Engineer: What is the target, and where does the binder sit?

Analyst: It is a DUF2442 domain-containing protein from Gammaproteobacteria. The site spans strands, loops and helices, mixing acidic side chains with hydrophobic patches. All structures and binding effects here are computational predictions, with no experimental measurements behind them.

Engineer: The target sequence is: MKLKCFEHLEGYRFMLTFENGEIKQADLQELIGAYVAPDALSTARINPEWECLEFNDGMVDIEPKTLYRYATAAESRQAA

The starting nanobody, our first reference, is: EVQLVESGGGLVQAGGSLRLSCAASGRTSSIDRVGWFRQAPGKERTFVARIKLGDGSTYYADSVKGRFTISRDNAKNTVYLQMNSLKPEDTAIYYCAARGSDDYSVVYAYWGQGTQVTVSS

Modelled complex:
């Protein structure tokens, strides 16, 4: 599983496009909020070699499979 | 618990080489990647290089590409940073850091004490 691209929406919310074609919207606050301050969210980038989502020049990074599982779980909680 | 100990720092002339080692002990099976970071005087700590322990894939900061090589010896639980063509701008405390393998690990949770590298002109 790899992250193809992302769009930062508002707050900790991101639109995430995965290489399997799925598009998921997720609030990343639970995952990264303790480590990435709101003003550091603009440091978001996809690592060109590992294709993970990074913040703060790689001090925080999220494996694509972790990101996918997190976003899928968040959708289930919101749908309830 | 994982303990990391860096070694190999020192004083070297510009153009020289140095090899840093990061020895891991404790629950070493719980970590899945190791990175090198550095902090120059009066500056924030910055990324240098990192390696995934499972498949050996690497990634480098642009400022060190072609000069530094990160490698691993999983049998010794040791990661190395070979630094060639050193410049005065490489002067910093170099930190080894490790990240756990659990599903929601997103930060380097284990840090060494750092080793000083000084590159003189």
């Amino acid at each position: 599983m790899k992250l193809k691209c992302f769009e930062h929406l508002e707050g900790y919310r991101f639109m995430l496009t995965f290489e399997n074609g799925e598009i998921k919207q997720a609030d990343l606050q639970e995952l990264i909020g303790a480590y990435v301050a709101p003003d550091a969210l603009s440091t978001a980038r996809i690592n060109p070699e590992w294709e993970c989502l990074e913040f703060n020049d790689g001090m925080v990074d999220i494996e694509p499979k972790t990101l996918y599982r997190y976003a899928t779980a968040a959708e289930s909680r919101q749908a309830a | 618990e994982v303990q990391l100990v860096e070694s190999g720092g020192g004083l070297v002339q510009a153009g020289g080489s140095l090899r840093l080692s990061c020895a891991a002990s404790g629950r070493t099976s719980s970590i899945d990647r190791v990175g090198w970071f550095r902090q120059a005087p009066g500056k924030e700590r910055t990324f240098v290089a990192r390696i995934k322990l499972g498949d050996g894939s690497t990634y480098y900061a642009d400022s060190v590409k072609g000069r530094f090589t990160i490698s691993r010896d999983n049998a010794k639980n040791t990661v190395y940073l070979q630094m060639n063509s050193l410049k005065p701008e490489d002067t910093a405390i170099y930190y080894c850091a490790a990240r756990g393998s659990d599903d929601y690990s997103v930060v380097y949770a284990y840090w060494g004490q750092g080793t000083q590298v000084t590159v003189s002109s």

Numbering runs sequentially along each chain, and every mutation is in the binder. What happens in the first trial, lysine 52 to glutamine with tyrosine 108 to tryptophan?

Analyst: Lys52, in CDR2, rests on target Trp50 and forms a salt bridge with Glu63. Tyr108, in CDR3, only grazes target Gly58, Met59 and Asp61. Predicted affinity decreases, and no reliable pose emerges. Either the lost charge or the larger ring could be responsible.

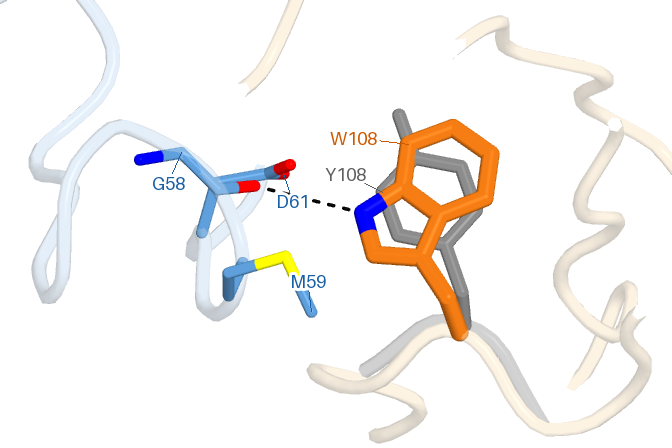
Tyrosine 108 to tryptophan near target Gly58, Met59 and Asp61, with the old side chain gray, the new one orange and target residues blue. Only one of the repeated predictions is pictured each time, with dashes for its possible hydrogen bonds; the text follows the consensus of the predictions, so the two can differ.

Engineer: How about arginine 50 to aspartate with tyrosine 108 to methionine?

Analyst: Arg50, in CDR2, lies against target Trp50 and pairs with Glu54, while Tyr108 makes only glancing contact. Predicted binding is reduced, and the binder's placement is uncertain. Aspartate would plausibly repel this acidic patch, though the methionine may also contribute.

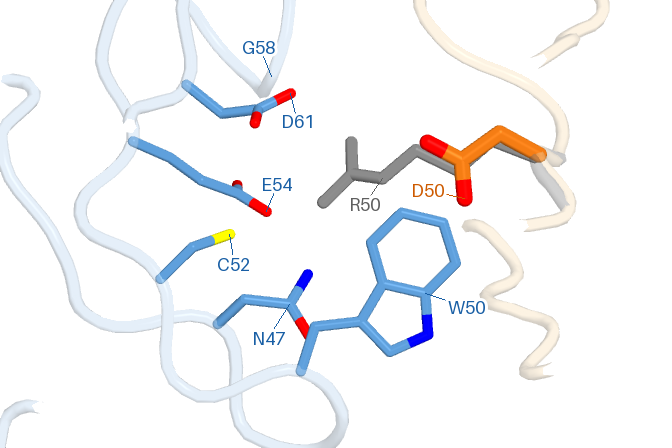
Arginine 50 to aspartate, overlaid on the earlier pose, near target Trp50, Glu54 and Asp61.

Engineer: And arginine 50 to lysine with tyrosine 59 to threonine?

Analyst: Arg50 has those same contacts. Tyr59, in CDR2, hydrogen bonds to target Arg45 and covers Asn47 through Trp50. Predicted affinity increases, making this the reference. Lys50 keeps Trp50 and Glu54, adding a salt bridge to Asp61 and a hydrogen bond to Gly58's backbone. Thr59 hydrogen bonds to Asn47 and Glu49. Either set of new polar contacts could help.

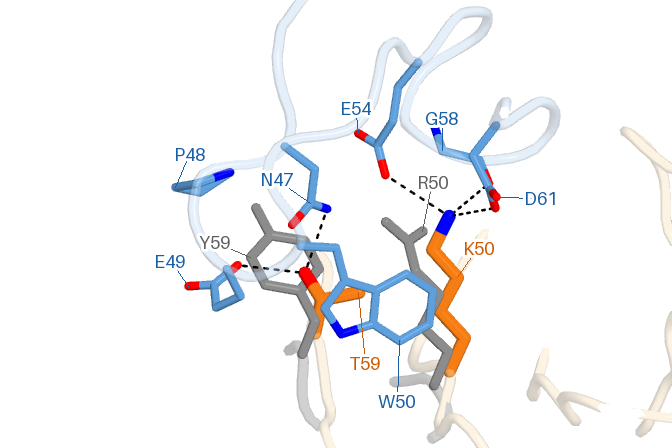
Arginine 50 to lysine and tyrosine 59 to threonine, with target Asn47, Glu49, Trp50, Glu54 and Asp61.

Engineer: What about threonine 59 to tyrosine with arginine 99 to leucine?

Analyst: Thr59 bonds to target Asn47 and Glu49. Arg99, in CDR3, engages Asp61 through a salt bridge and a backbone hydrogen bond. The variant is superior by the score and becomes the reference. Tyr59 regains its earlier contacts, while Leu99 just brushes Asp61. Binder Arg33 now bonds to Asp61's backbone and Tyr108 to Met59's, although Lys50 and Asp103 each lose a hydrogen bond. Removing Arg99 may relieve crowding among positive side chains, but it is not changed alone.

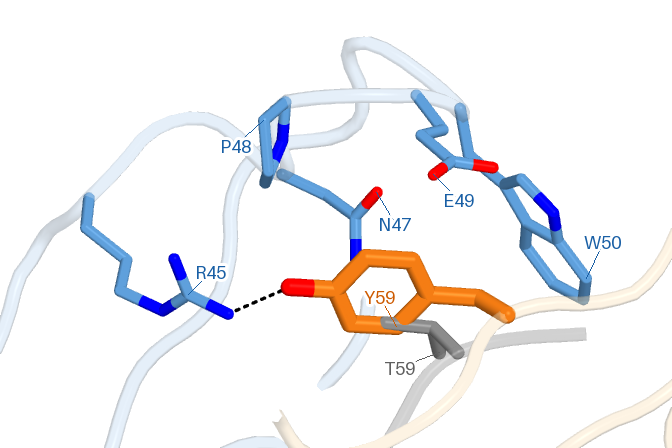
Threonine 59 to tyrosine beside target Arg45 and Asn47 through Trp50.

Engineer: What does tyrosine 108 to phenylalanine do by itself?

Analyst: Tyr108 now sits against target Met59, their backbones hydrogen bonded. The mutation is predicted to boost binding and is carried forward. Phe108 retains both contacts, while binder Lys52 loses its bridge to Glu63. The contacts don't explain the gain; perhaps the hydroxyl is costly to bury here.

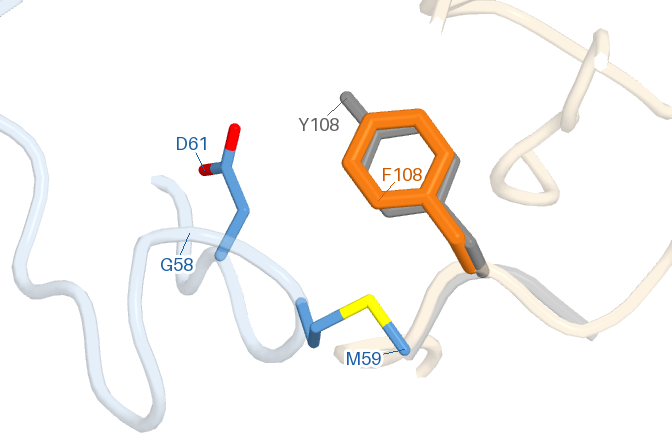
Tyrosine 108 to phenylalanine beside target Gly58, Met59 and Asp61.

Engineer: And serine 57 to asparagine?

Analyst: Ser57, in CDR2, touches target Trp50. Predicted binding is essentially unchanged, so the reference stays. Asn57 hardly reaches the ring, suggesting this contact contributes little.

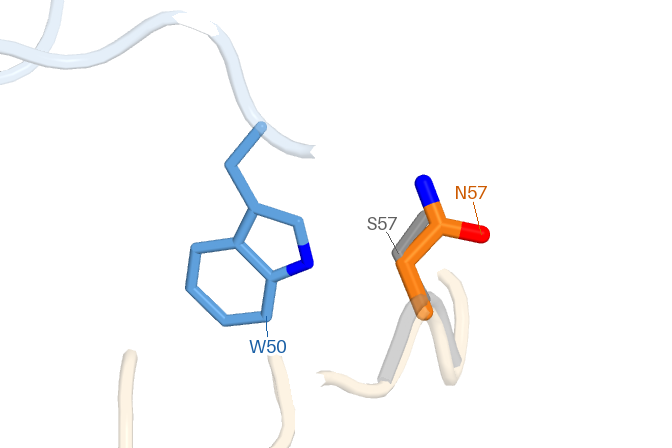
Serine 57 to asparagine beside target Trp50.

Engineer: How does arginine 33 to glutamine fare with lysine 50 to arginine?

Analyst: Arg33, in CDR1, contacts target Trp50 and Glu63 and holds Asp61 by both side chain and backbone. Lys50 lies on Trp50 and bridges Glu54 and Asp61. Predicted affinity decreases sharply, with no dependable pose. Both mutations alter partners of Asp61, so either could disrupt the charge network.

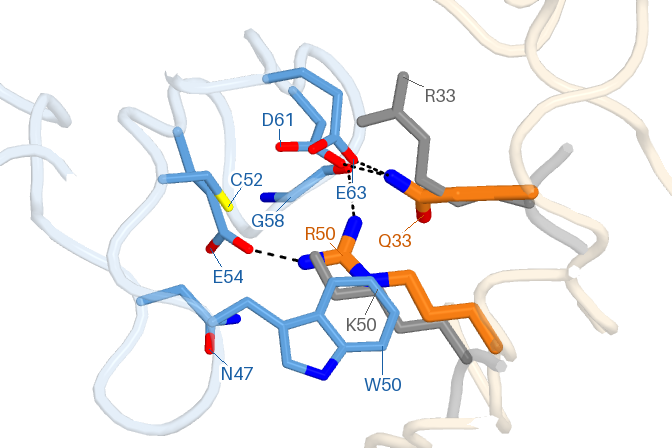
Arginine 33 to glutamine and lysine 50 to arginine, near target Trp50, Glu54, Asp61 and Glu63.

Engineer: What about lysine 50 to arginine alone?

Analyst: Lys50 again starts between target Glu54 and Asp61. The variant is far inferior by the score and has no convincing pose, so the preceding loss need not involve Gln33. Charge is conserved, suggesting that arginine's broader tip fits poorly. The starting design accommodates Arg50, however, so this may depend on the mutations adopted since.

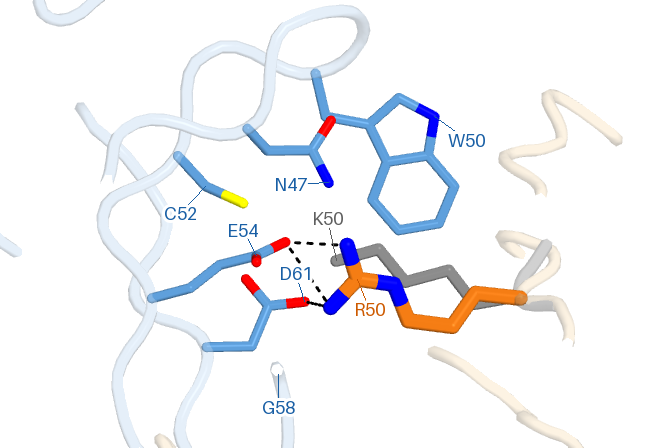
Lysine 50 to arginine near target Trp50, Glu54 and Asp61.

Engineer: What comes of serine 57 to aspartate with tyrosine 59 to phenylalanine?

Analyst: Ser57 touches target Trp50, and Tyr59 covers Asn47 through Trp50 while bonding to Arg45. Predicted binding is about the same, and neither is adopted. Both replacements keep the packing. The Arg45 bond disappears, while binder Lys52 recovers Glu63 and Phe37 reaches Gly58. That bond seems dispensable, unless these gains offset it.

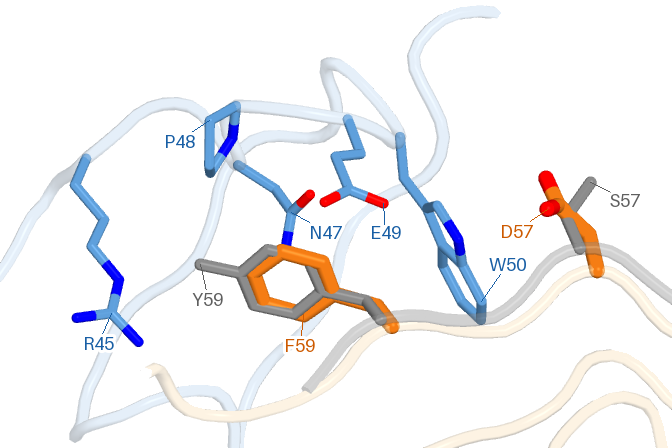
Serine 57 to aspartate and tyrosine 59 to phenylalanine, with target Arg45 and Asn47 through Trp50.

Engineer: And leucine 99 to threonine with valine 107 to isoleucine?

Analyst: In this reference, Leu99 leans on target Asp61, and Val107, in CDR3, on Tyr35. The pair is predicted to diminish binding greatly. Thr99 makes no lasting target contact, while Ile107 still meets Tyr35. The shorter threonine may leave a gap, though isoleucine's extra bulk could also matter.

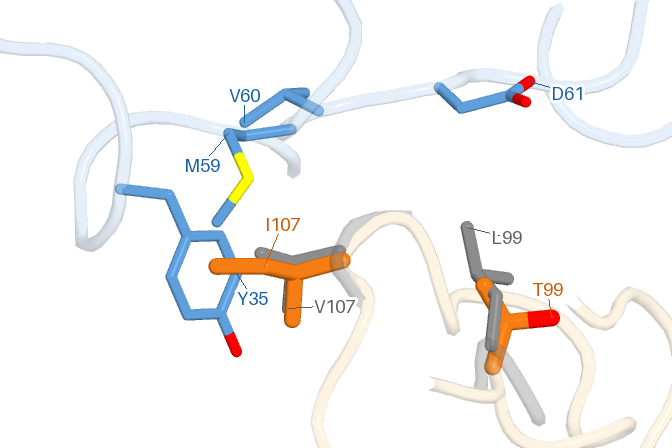
Leucine 99 to threonine and valine 107 to isoleucine, with target Tyr35, Met59, Val60 and Asp61.

Engineer: What about aspartate 32 to methionine with phenylalanine 108 to tyrosine?

Analyst: Asp32, in CDR1, lies near the like charge of target Glu63. Phe108 has its packing and backbone bond with Met59. Predicted binding is strongly reduced. Met32 settles against Glu63, but Tyr108 trades Met59 for a hydrogen bond to Asp61, and binder Arg33 loses its bond to Asp61's backbone. The hydroxyl may disturb this region, consistent with the earlier preference for phenylalanine, though Met32 could share the blame.

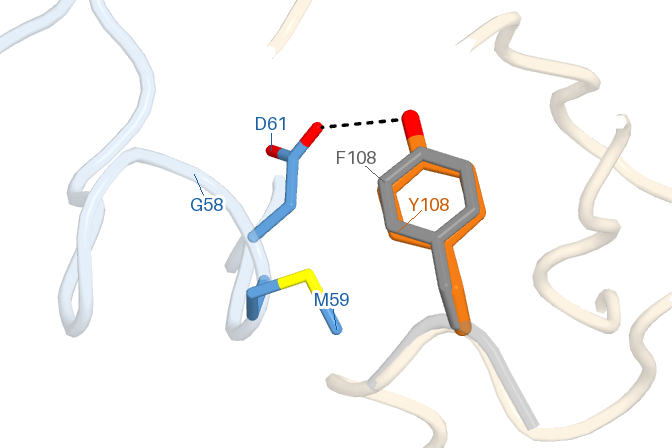
Phenylalanine 108 to tyrosine beside target Gly58, Met59 and Asp61.

Engineer: How about tyrosine 59 to threonine with aspartate 103 to glutamate?

Analyst: Tyr59 spans target Arg45 and the stretch ending at Trp50. Asp103, in CDR3, pairs with Arg69. Predicted binding is improved, and this becomes the reference. Thr59 restores the bonds to Asn47 and Glu49, and the longer Glu103 lies along Arg69 while keeping the salt bridge. Binder Phe37 gains Gly58, and Ser57 slips off Trp50. Either mutation could help, particularly as position 59 has changed both ways in favorable pairs.

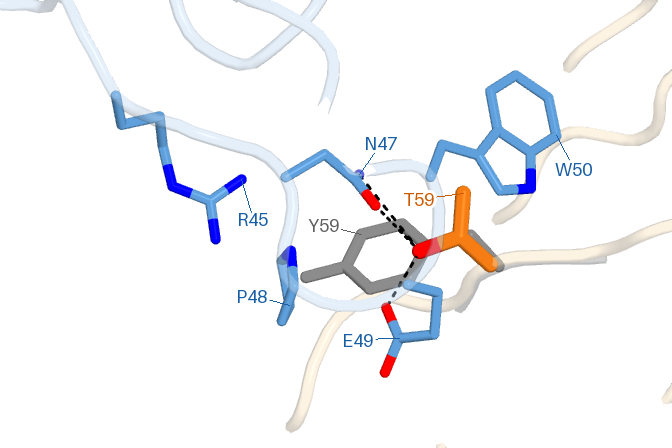
Tyrosine 59 to threonine beside target Arg45 and Asn47 through Trp50.

Engineer: What happens with valine 107 to methionine and phenylalanine 108 to asparagine?

Analyst: Val107 rests on target Tyr35, and Phe108 on Met59. Predicted affinity decreases markedly. Met107 reaches Val60 as well as Tyr35, but Asn108 finds no stable partner. Binder Lys50 gains a bond to Gly58, while Arg33, Phe37 and Phe47 each lose a contact. Losing the ring against Met59 is a plausible cause, though a larger residue 107 may also hurt.

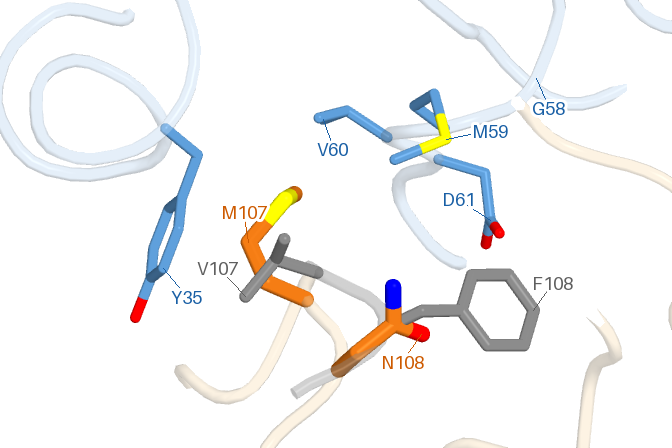
Valine 107 to methionine and phenylalanine 108 to asparagine, with target Tyr35 and Gly58 through Asp61.

Engineer: And tyrosine 104 to arginine?

Analyst: Tyr104, in CDR3, nestles against target Leu31, Thr66 and Tyr70. Predicted binding is roughly unchanged, so tyrosine stays. Arg104 keeps Leu31 and Tyr70 but lets go of Thr66. Its long carbon chain probably substitutes for much of the ring's surface.

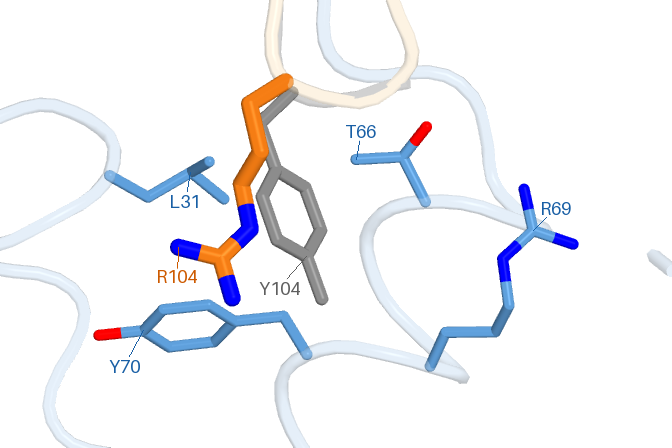
Tyrosine 104 to arginine among target Leu31, Thr66, Arg69 and Tyr70.

Engineer: What about arginine 33 to tyrosine with lysine 52 to methionine?

Analyst: Both original residues lie on target Trp50 and pair with Glu63, and Arg33 also holds Asp61. This variant is much inferior by the score, with no trustworthy pose. Removing both positive charges probably leaves the acidic patch short of partners.

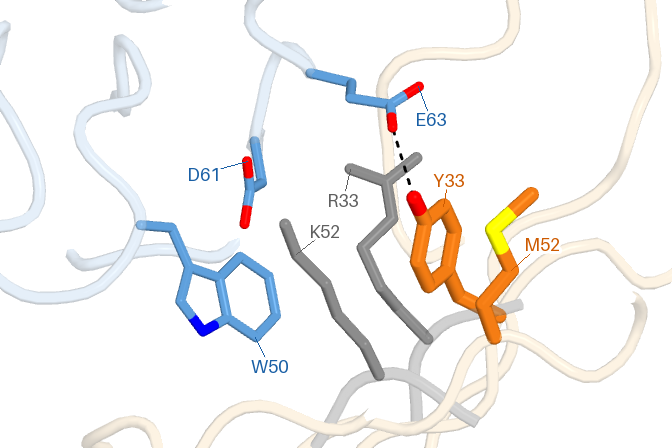
Arginine 33 to tyrosine and lysine 52 to methionine, near target Trp50, Asp61 and Glu63.

Engineer: How do lysine 52 to arginine and serine 57 to valine fare?

Analyst: Lys52 contacts target Trp50 and Glu63, while Ser57 now only skims Trp50. Together they are predicted to diminish binding. Arg52 stays on Trp50 and bonds to its backbone but abandons Glu63, and Val57 grazes Glu49 and Trp50. Binder Phe37, Phe47 and Thr58 also lose contacts. Since the Glu63 bridge lapses in an earlier favorable trial, this wider loosening may matter more.

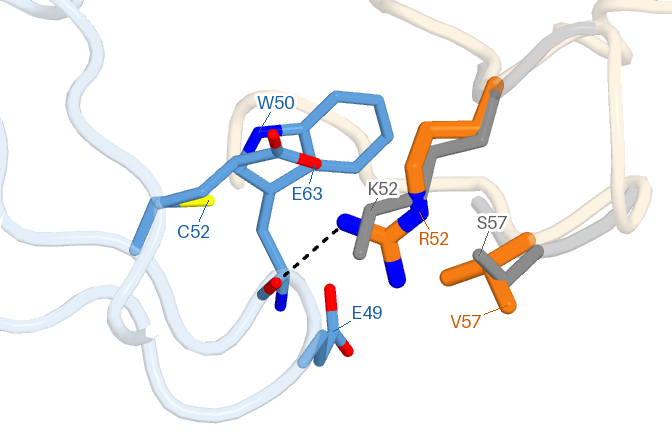
Lysine 52 to arginine and serine 57 to valine, with target Glu49, Trp50 and Glu63.

Engineer: And isoleucine 51 to valine with threonine 59 to isoleucine?

Analyst: Ile51, in CDR2, scarcely meets target Trp50, while Thr59 bonds to Asn47 and Glu49. Predicted binding is reduced. Val51 remains peripheral, and Ile59 keeps the packing without the hydrogen bonds. Binder Ser57 and Val107 gain contacts, but Phe37, Thr58 and Lys65 lose some. A small residue at 59 may need a hydroxyl where an aromatic ring does not, although Val51's effect is not separated.

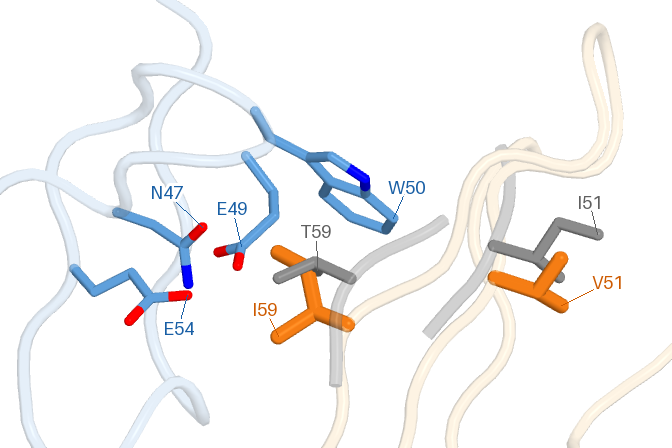
Isoleucine 51 to valine and threonine 59 to isoleucine, with target Asn47, Glu49, Trp50 and Glu54.

Engineer: Which design is best overall?

Analyst: The one from trial twelve, carrying Lys50, Thr59, Leu99, Glu103 and Phe108. It is far superior to the start by the score, and its interface is confidently predicted. Its sequence is: EVQLVESGGGLVQAGGSLRLSCAASGRTSSIDRVGWFRQAPGKERTFVAKIKLGDGSTTYADSVKGRFTISRDNAKNTVYLQMNSLKPEDTAIYYCAALGSDEYSVVFAYWGQGTQVTVSS

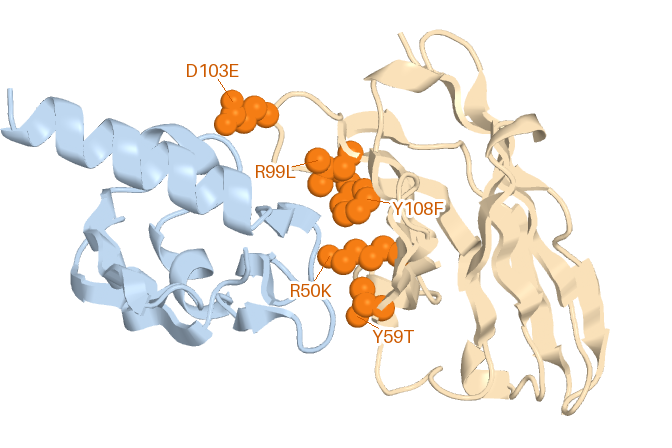
The final complex, with the target pale blue, the binder pale orange and side chains that differ from the start as orange spheres.

Engineer: So what does this target want from a binder?

Analyst: The predictions favor positive side chains around target Trp50, Glu54, Asp61 and Glu63, supplied by binder Arg33, Lys50 and Lys52. They also favor hydrophobic packing with backbone pairing along target Met59 to Ile62, from binder Val106 and Phe108, supported by Leu99, Val107 and framework residues Phe37 and Trp111. At the edges, binder Thr59 bonds to target Asn47 and Glu49, and Glu103 pairs with Arg69, though neither is tested alone. Binder positions 57 and 104 tolerate some variation.

The clearest things to avoid in this setting are arginine at 50 and tyrosine at 108. Paired mutations also argue, less directly, against removing the positive charges, shortening Leu99, enlarging Val107 or putting a small polar residue at 108.